The target is 3-hydroxyisobutyryl-CoA hydrolase from Corynebacterium.

Target sequence: MLDGIVEHGPGYLDEIGLEQGESQLEALYEDIEATFTGSWAEIRERLDGEFGEKVQELTKQASPSSLVAAAELIAANASQDLAGALDNERRLGAVMVREPDFAEGVRAVLVDKDQAPKFAPEADPSKYRDVLR

Starting minibinder sequence: QRLVVEVEVTYEGPDVTVTLTREEVRPPDDLDDENRITVRGTVTVEGRTFPATFIRYRIGNIILGELTIRDDDGNSVVFYLFFSR

Backbone model:
């Protein structure tokens, strides 16, 4: 409700895995890997078909900048080992929790409970790319 | 038979503090330890503190993070952090 992510509640991916089995979950994540390539702007233009419509539904209420950041993290981590990927996670996490949309999401759902977050416009990808290795 | 890893990570901003402390991770029923790591902590927004749970999934070639922040009334907000290998 608040954003597309919140509609599913905690542990949603575990529940999907139990219902679908390991091989079907691998197929879902192969679709994710194929789709989430490049910047969020490029990904958004490729969303079509049944999977693309599902992604649009799941992300329609998400902070636009958080989707931009996620795409940049995935791209940066493509050339990282585990230690590098965890370092990038820490670098980006430090930026994201300072984003106004993080506090706004918490405010709308947990503090004021109006379920109507007012997120900022989509940030330029360089804001996130520049802190990633 | 479990390894306990204690790692504390704190993110601070003008209005937000996120503190995640890795604690003993119990194996999921149907998954290996390496496929799921659970970290607990808190998120403080404008002076209010909420419990939070971060779960990192490793499924195939994807590492995916899920941060859930909860209140006492059963409300929650979830942030997904996509990670690629």
């Amino acid at each position: 409700m608040l954003d597309g992510i919140v509609e599913h509640g905690p542990g949603y991916l575990d529940e999907i895995g139990l219902e679908q089995g390991e091989s079907q979950l691998e197929a879902l994540y192969e679709d994710i890997e194929a789709t989430f390539t490049g910047s969020w702007a490029e990904i958004r233009e490729r969303l079509d078909g049944e999977f693309g419509e599902k992604v649009q539904e799941l992300t329609k209420q998400a902070s636009p900048s958080s989707l931009v950041a996620a795409a940049e993290l995935i791209a940066a981590n493509a050339s990282q080992d585990l230690a590098g990927a965890l370092d990038n996670e820490r670098r980006l996490g430090a930026v994201m929790v300072r984003e106004p949309d993080f506090a706004e999401g918490v405010r709308a759902v947990l503090v004021d409970k109006d379920q109507a977050p007012k997120f900022a416009p989509e940030a330029d990808p360089s804001k996130y790319r520049d802190v990633l290795r | 038979q479990r390894l306990v890893v204690e790692v504390e990570v704190t993110y601070e901003g003008p209005d937000v503090t996120v503190t995640l402390t890795r604690e003993e991770v119990r194996p999921p029923d149907d998954l290996d330890d390496e496929n799921r790591i659970t970290v607990r902590g808190t998120v403080t927004v404008e002076g209010r503190t909420f419990p939070a749970t971060f779960i990192r999934y490793r499924i195939g070639n994807i590492i995916l993070g899920e941060l859930t922040i909860r209140d006492d009334d059963g409300n929650s907000v979830v942030f997904y952090l996509f990670f690629s290998r």

All structures and binding changes here are computed predictions, not laboratory measurements.

## Trial 1: Positions 45 and 83

What do the swaps Val45Glu and Phe83Tyr do to the starting binder, our first baseline? They are predicted to be damaging and are dropped. The binder's Val45 originally rests against the target's Ala103 and Val106, and Phe83 against the target's Glu89. The variant has no reliable pose, though a charge beside that nonpolar patch is a plausible cause.

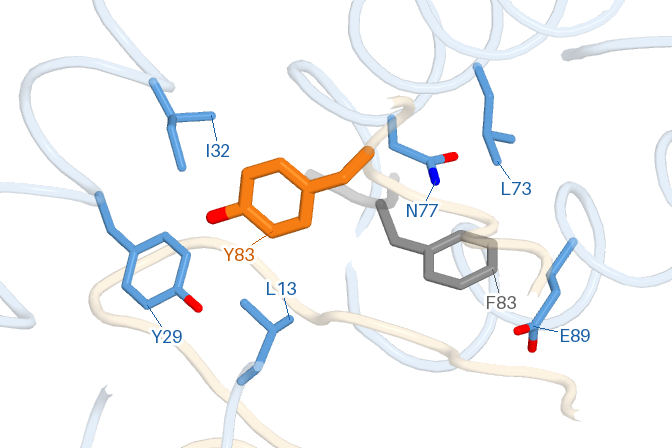
Phe83Tyr laid onto the earlier pose near the target's Leu73 and Glu89, with the old side chain gray, the new one orange and target residues blue. Each close-up shows one of several predicted models, with close polar atoms joined by dashes; the text goes by what most predictions agree on, which may be fewer bonds.

## Trial 2: Positions 45 and 62

How about Val45Leu with Ile62Asp? The pair is predicted to be tolerated, without displacing the baseline. In a shifted pose, Leu45 keeps the target's Val106 and trades Ala103 for Arg107. Asp62 gives up isoleucine's packing on the target's Tyr29, Ile32 and Glu33 and sits near Glu33's like charge. New contacts elsewhere may compensate.

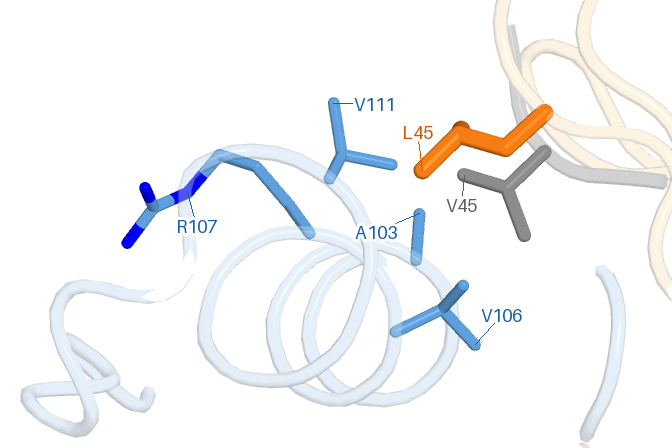
Val45Leu beside the target's Ala103, Val106 and Arg107.

## Trial 3: Positions 31, 50 and 82

What happens with Leu31Val, Phe50Tyr and Phe82Val? They are expected to hurt and are set aside. No dependable pose emerges. In the baseline, Leu31 and Phe82 contribute little contact, whereas Phe50 lies on the target's Val106, Leu110 and Val111. A hydroxyl may suit that greasy surface poorly.

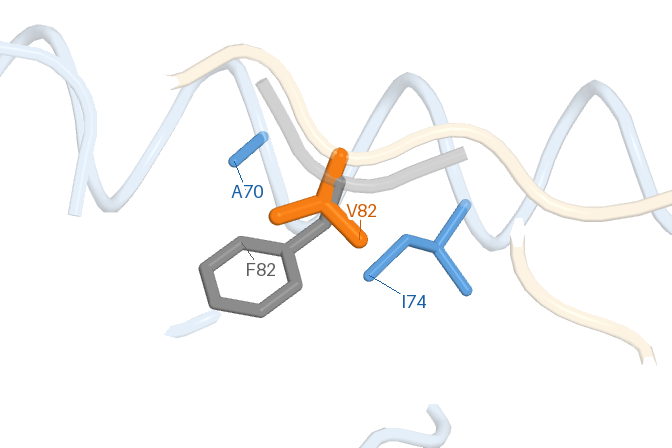
Phe82Val near the target's Ala70 and Ile74.

## Trial 4: Positions 11, 56, 77 and 85

What comes of Tyr11Leu, Arg56Leu, Val77Ile and Arg85Gln? Together they are predicted to be advantageous and become the baseline. Leu11 keeps tyrosine's place on the target's Gly93, Ala94 and Val97. Leu56 sacrifices a salt bridge to the target's Glu89 but packs against Leu82, Leu86 and Glu89. Ile77 adds the target's Gly105 to Val109 and Leu110, and Gln85 settles on the target's Asn77. Broader nonpolar packing may outweigh the lost charge pair.

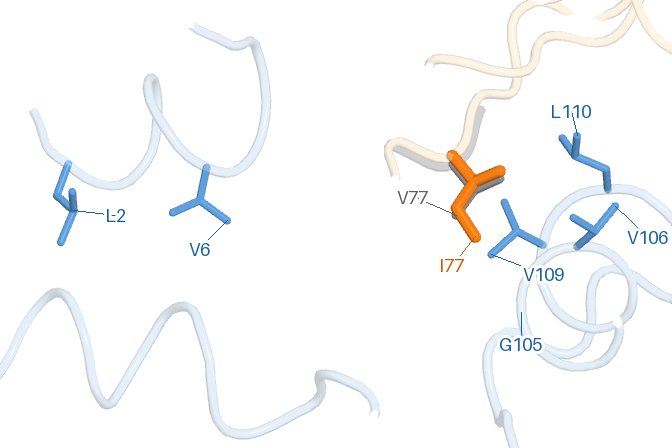
Val77Ile among the target's Gly105, Val109 and Leu110.

## Trial 5: Positions 11, 50, 59 and 85

And Leu11Phe, Phe50Glu, Ile59Leu and Gln85Asn? This set is predicted to be severely damaging, so the baseline stands. Without a credible pose, the causes are uncertain. Glu50 is a suspect, putting a charge where a ring covered the target's Leu110 and Val111.

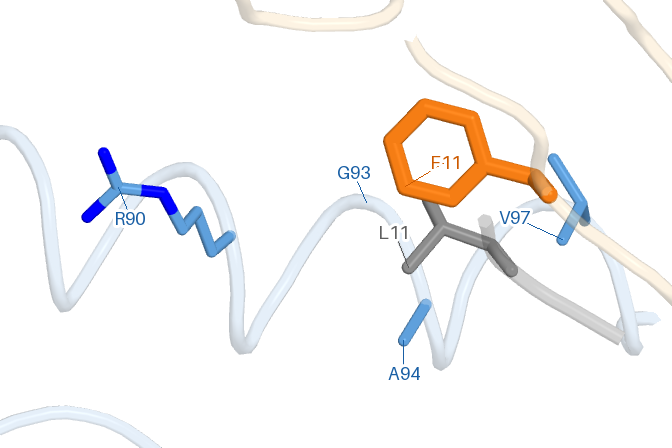
Leu11Phe by the target's Gly93, Ala94 and Val97.

## Trial 6: Positions 67, 77, 81 and 85

How do Leu67Gly, Ile77Met, Leu81Phe and Gln85Ser fare? They are expected to hurt and are discarded. Met77 and Phe81 both touch more of the target, with Phe81 forming a backbone hydrogen bond to its Ala70. But Gly67 loses the target's Phe102, Ser85 leaves the target's Asn77, and the shifted pose loosens the binder's Leu11. Extra contacts apparently cannot cover those losses.

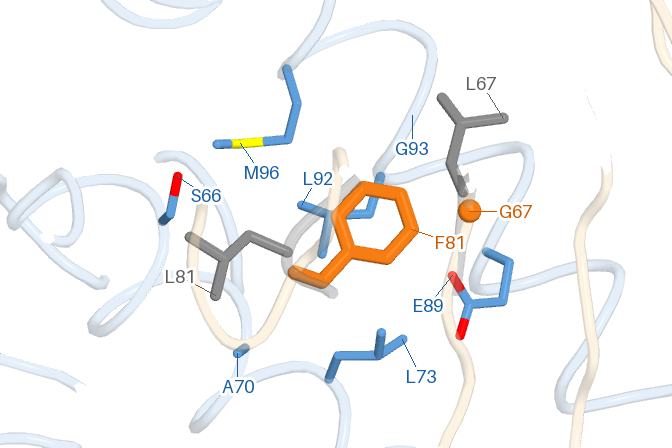
Leu81Phe and Leu67Gly, with the target's Ala70, Leu73 and Met96.

## Trial 7: Positions 35 and 39

What about Asn35Val and Val39Tyr? The pair is expected to help and joins the baseline. Neither old residue holds a steady contact. Now Val35 grazes the target's Leu82 and Tyr39 leans on its Leu86, plausibly extending the cover over those hydrophobic side chains.

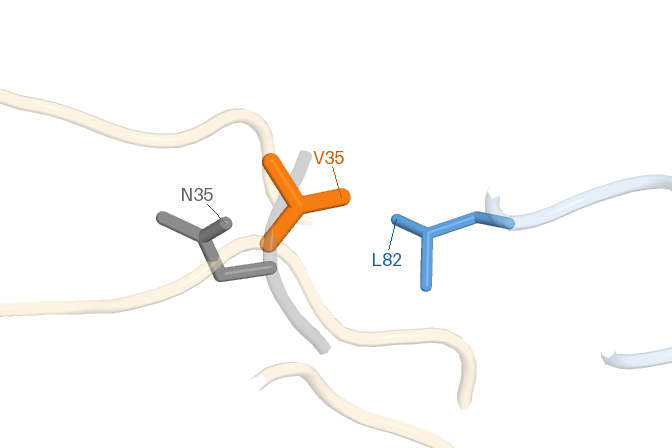
Asn35Val next to the target's Leu82.

## Trial 8: Positions 63, 66 and 75

What changes with Ile63Val, Glu66Asn and Asn75Asp? The trio is predicted to be advantageous and is carried forward. Val63 keeps the target's Ala85 but releases Leu82. Asn66 hydrogen-bonds to the target's backbone at Val6 and Glu7, where glutamate had no stable partner. Asp75 turns a glancing contact with the target's Lys113 into a salt bridge. These polar links may account for the gain.

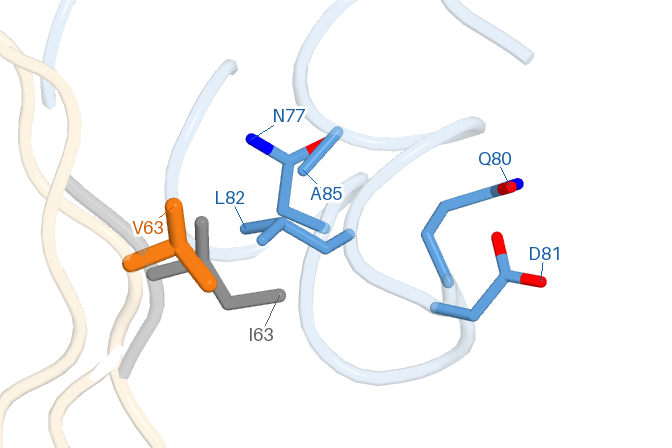
Ile63Val near the target's Leu82 and Ala85.

## Trial 9: Positions 11, 34, 67 and 84

Where do Leu11Asp, Glu34Ile, Leu67Asp and Ser84Met lead? They are expected to hurt badly and are dropped. Asp11 abandons the target's Gly93, Ala94 and Val97, and Asp67 its Phe102, probably because carboxylates are costly to bury on nonpolar surfaces. The pose moves, with Ile34 finding the target's Glu22 and Leu25 and Met84 finding no steady partner.

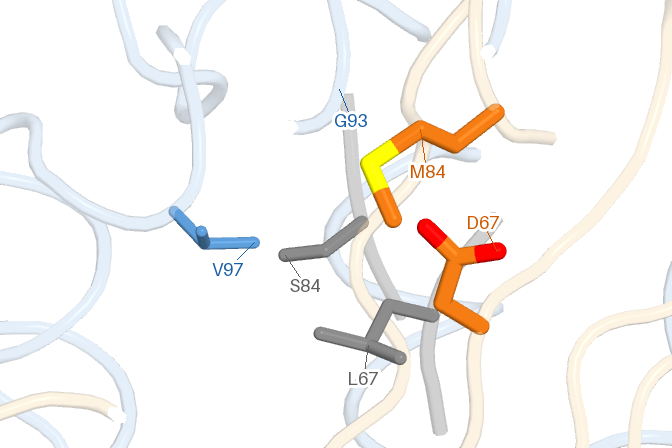
Ser84Met and Leu67Asp, with the old binder laid onto the new pose by the target's Gly93 and Val97.

## Trial 10: Positions 16, 71, 73 and 83

What follows from Val16Ala, Asp71Lys, Asp73Glu and Phe83Pro? The predicted effect is damaging, and the baseline stays. Both aspartates' salt bridges to the target's Lys113 vanish, and Lys71 brings a like charge there. Ala16 retains the target's Phe102 but loses Val97 and Ala103, while Pro83 only skims the target where phenylalanine packed. Any of these could contribute.

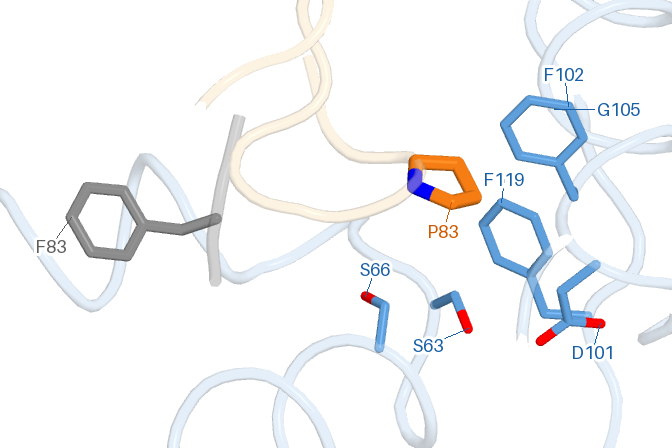
Phe83Pro, with the old binder laid onto the new pose near the target's Ser63, Ser66 and Phe119.

## Trial 11: Positions 7 and 58

Do Val7Ala and Arg58Ile matter? They are predicted to be tolerated, and are not kept. Position 7 has no lasting contact either way. Ile58 packs on the target's Leu82, which arginine only brushed, but the binder's Val35 and Leu56 lose that same leucine as the pose shifts. The exchange looks roughly even.

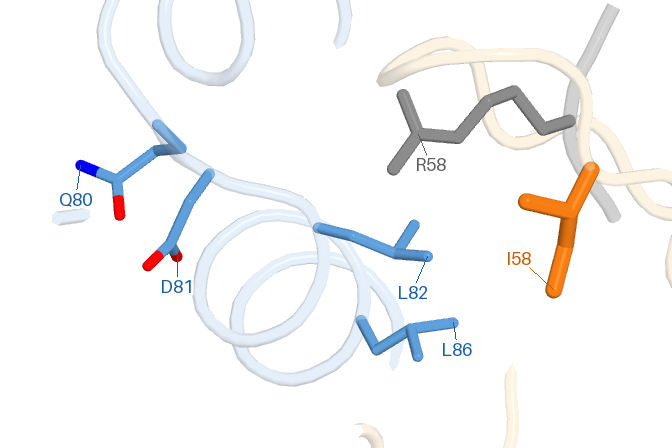
Arg58Ile beside the target's Gln80 and Leu82.

## Trial 12: Positions 56, 58 and 82

How does the binder take Leu56Gln, Arg58Lys and Phe82Tyr? They are expected to hurt and are left behind. Gln56 gains a hydrogen bond to the target's Glu89 but loses Leu82, which Lys58 now touches. Tyr82 keeps the target's Ala70 and exchanges Ile74 for Pro10. Together with trial 4, this hints that position 56 prefers nonpolar packing to a polar link.

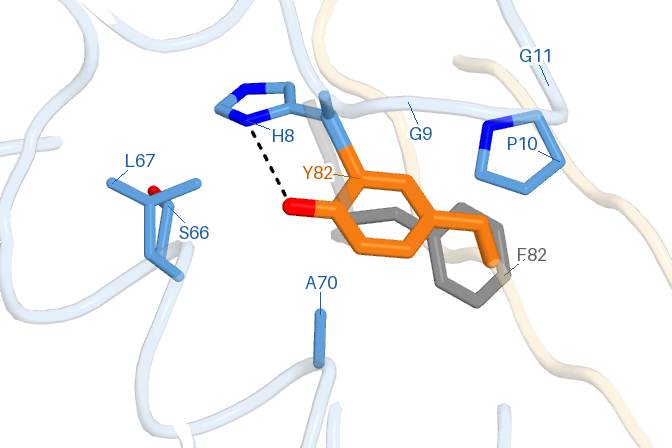
Phe82Tyr, with the old binder laid onto the new pose near the target's Pro10 and Ala70.

## Trial 13: Positions 59 and 65

What do Ile59Arg and Gly65Ser bring? They are predicted to be advantageous, giving a new baseline. Arg59 keeps the target's Tyr29 and leaves Ile5 and Pro10 for Glu26, an acidic neighbor suited to its charge. Ser65 hydrogen-bonds to the target's Glu89, which glycine hardly reached. The pose also shifts, pairing the binder's Arg36 with the target's Asp14, so the benefit may be spread out.

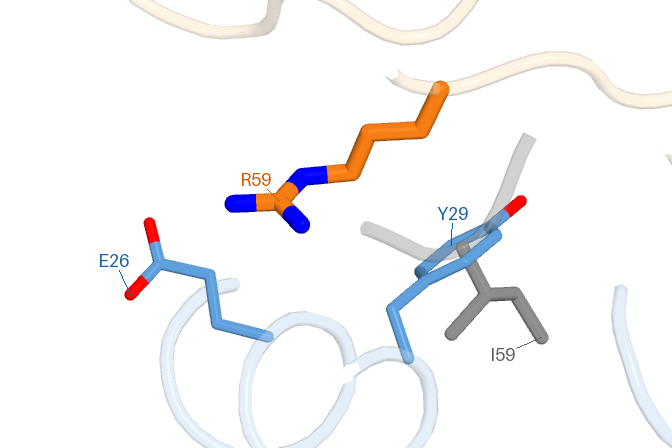
Ile59Arg, with the old binder laid onto the new pose by the target's Glu26 and Tyr29.

## Trial 14: Positions 14, 62, 69 and 74

What is the effect of Pro14Gly, Ile62Ala, Ile69Leu and Gly74Asp? It is predicted to be damaging, so none is retained. Gly14 loses proline's contact with the target's Arg98, and Leu69 merely grazes the target's Leu110, where isoleucine packed. Ala62 still meets the target's Tyr29 and Glu33, while Asp74 has no steady partner. The shifted pose also breaks the binder's Arg36 salt bridge, so small losses may add up.

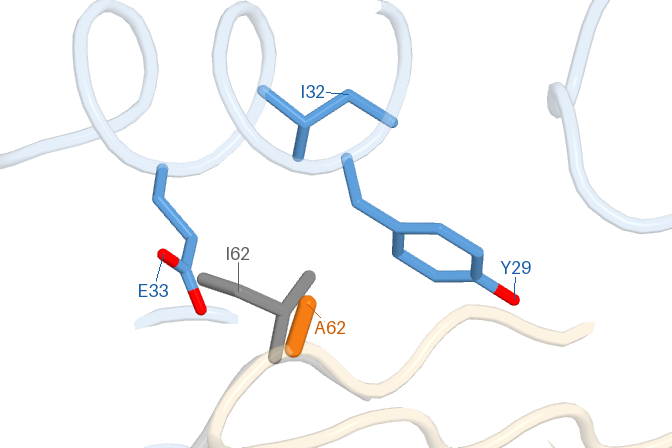
Ile62Ala against the target's Tyr29, Ile32 and Glu33.

## Trial 15: Positions 27 and 62

What about Pro27Gln with Ile62Leu? These swaps are predicted to be tolerated, and the baseline is unchanged. Position 27 makes no stable contact before or after. Leu62 adds the target's Ile32 to Tyr29 and Glu33 without evident benefit, suggesting a permissive site.

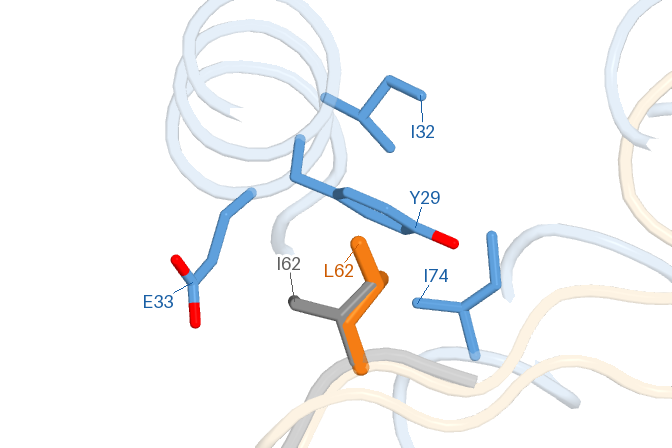
Ile62Leu by the target's Tyr29, Ile32 and Glu33.

## Trial 16: Positions 63, 67 and 79

How do Val63Pro, Leu67Ile and Phe79Leu play out? They are expected to hurt greatly and are discarded. Pro63 moves from the target's Asn77 and Ala85 to Leu73 and Ile74 as the pose changes. Ile67 loses the target's Phe102, while Leu79 keeps it but loses Val106. Proline, lacking a backbone NH, may disturb the strand that also carries position 67.

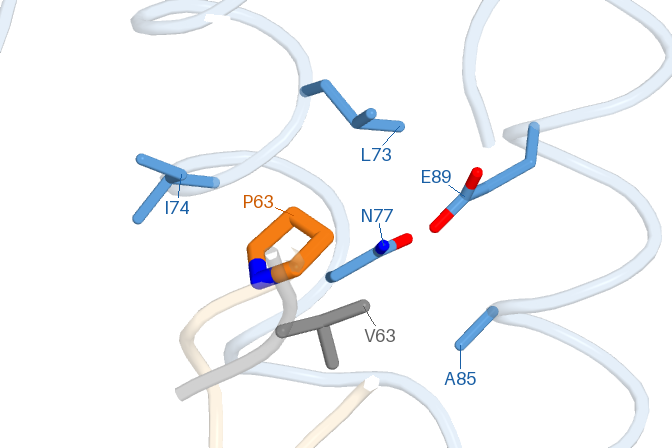
Val63Pro among the target's Leu73, Ile74, Asn77 and Ala85.

## Trial 17: Positions 37, 78 and 79

And Ile37Val, Val78Thr and Phe79Ala? They are expected to help and enter the baseline. Val37 holds the target's Leu82 and Leu86 as isoleucine did, and position 78 remains without steady contact. Ala79 actually gives up packing on the target's Phe102 and Val106. The contacts do not explain this gain.

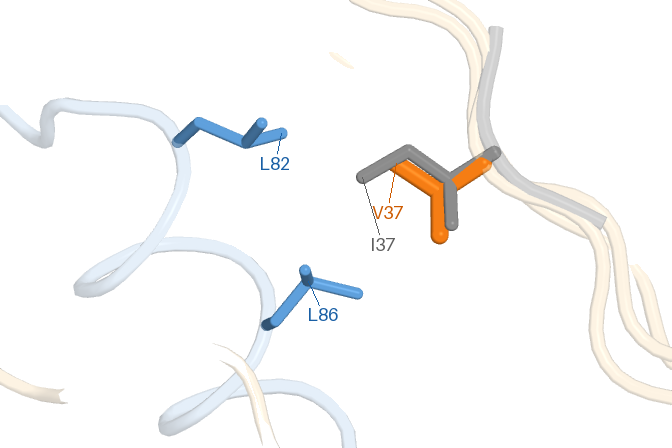
Ile37Val against the target's Leu82 and Leu86.

## Trial 18: Positions 14, 18 and 35

What results from Pro14Lys, Val18Pro and Val35Thr? The set is predicted to be highly damaging and is dropped. Thr35 still touches the target's Leu82, but Lys14 leaves the target's Arg98, and Pro18 loses valine's light touch on the target's Val97 and Phe102. Charge repulsion or a distorted strand could explain the altered pose, which also loosens the binder's Leu11.

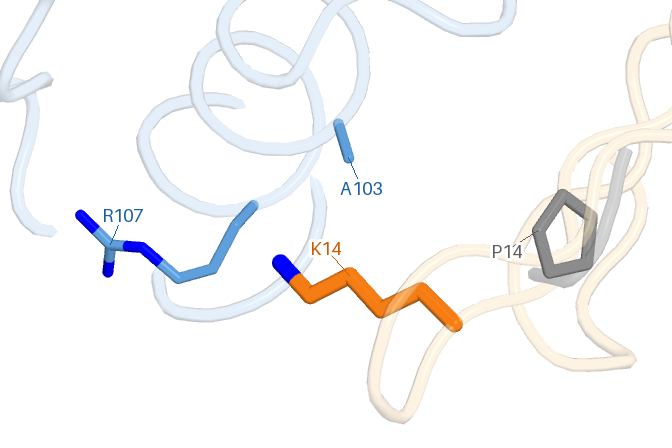
Pro14Lys, with the old binder laid onto the new pose near the target's Ala103 and Arg107.

## Trial 19: Positions 46, 69 and 80

Do Glu46Arg, Ile69Leu and Tyr80Leu make a difference? They are predicted to be tolerated, leaving the baseline in place. Leu69 keeps the target's Leu110 and trades Phe102 for Val106, one nonpolar partner for another. Arg46 gains only faint contacts and Leu80 loses one, consistent with little net change.

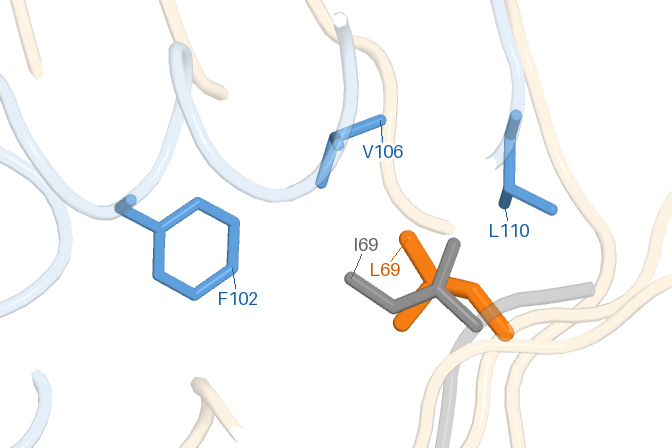
Ile69Leu beside the target's Phe102, Val106 and Leu110.

## What the target wants

The best design combines the swaps from trials 4, 7, 8, 13 and 17. Its modelled interface is confident, and its predicted binding is far better than the starting binder's.

Final sequence: QRLVVEVEVTLEGPDVTVTLTREEVRPPDDLDDEVRVTYRGTVTVEGRTFPATFILYRRGNIVLSNLTIRDDDGDSITAYLFFSQ

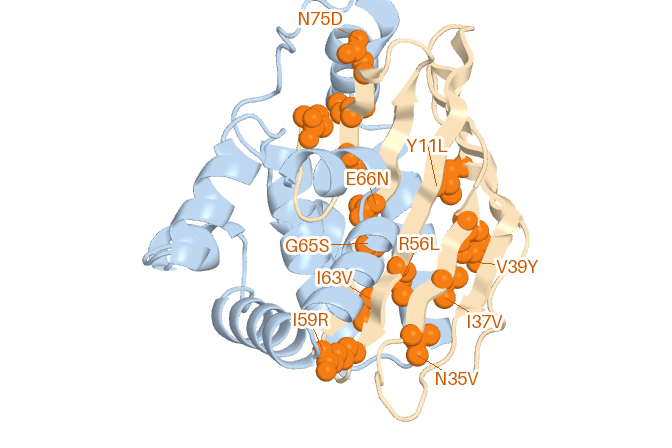
The final complex, with the target pale blue, the binder pale orange and side chains that differ from the start as orange spheres.

Because swaps came in groups, preferences at single positions are inferences. The predictions favor nonpolar cover along the target's helices. The binder's Leu11 and Val16 cover the target's Gly93-to-Ala103 stretch, with Pro14 against its Arg98. Binder residues Val45, Phe50, Leu67, Ile69 and Ile77 cover the target's Phe102-to-Val111 face, and Val35, Val37 and Leu56 share its Leu82 and Leu86. Positions 62 and 79 appear less demanding.

Around that core, the predictions favor matched polar partners: aspartates at binder positions 71, 73 and 75 for the target's Lys113, Arg59 for its Glu22 and Glu26, Arg36 for its Asp14, and Ser65 for its Glu89.

They disfavor sets that put acids at binder positions 11, 45, 50 or 67, lysine at 14 or 71, or proline in the strands at 18 or 63. Every variant that replaces the binder's Phe50 or Leu67 is predicted to bind worse, so both are best left in place.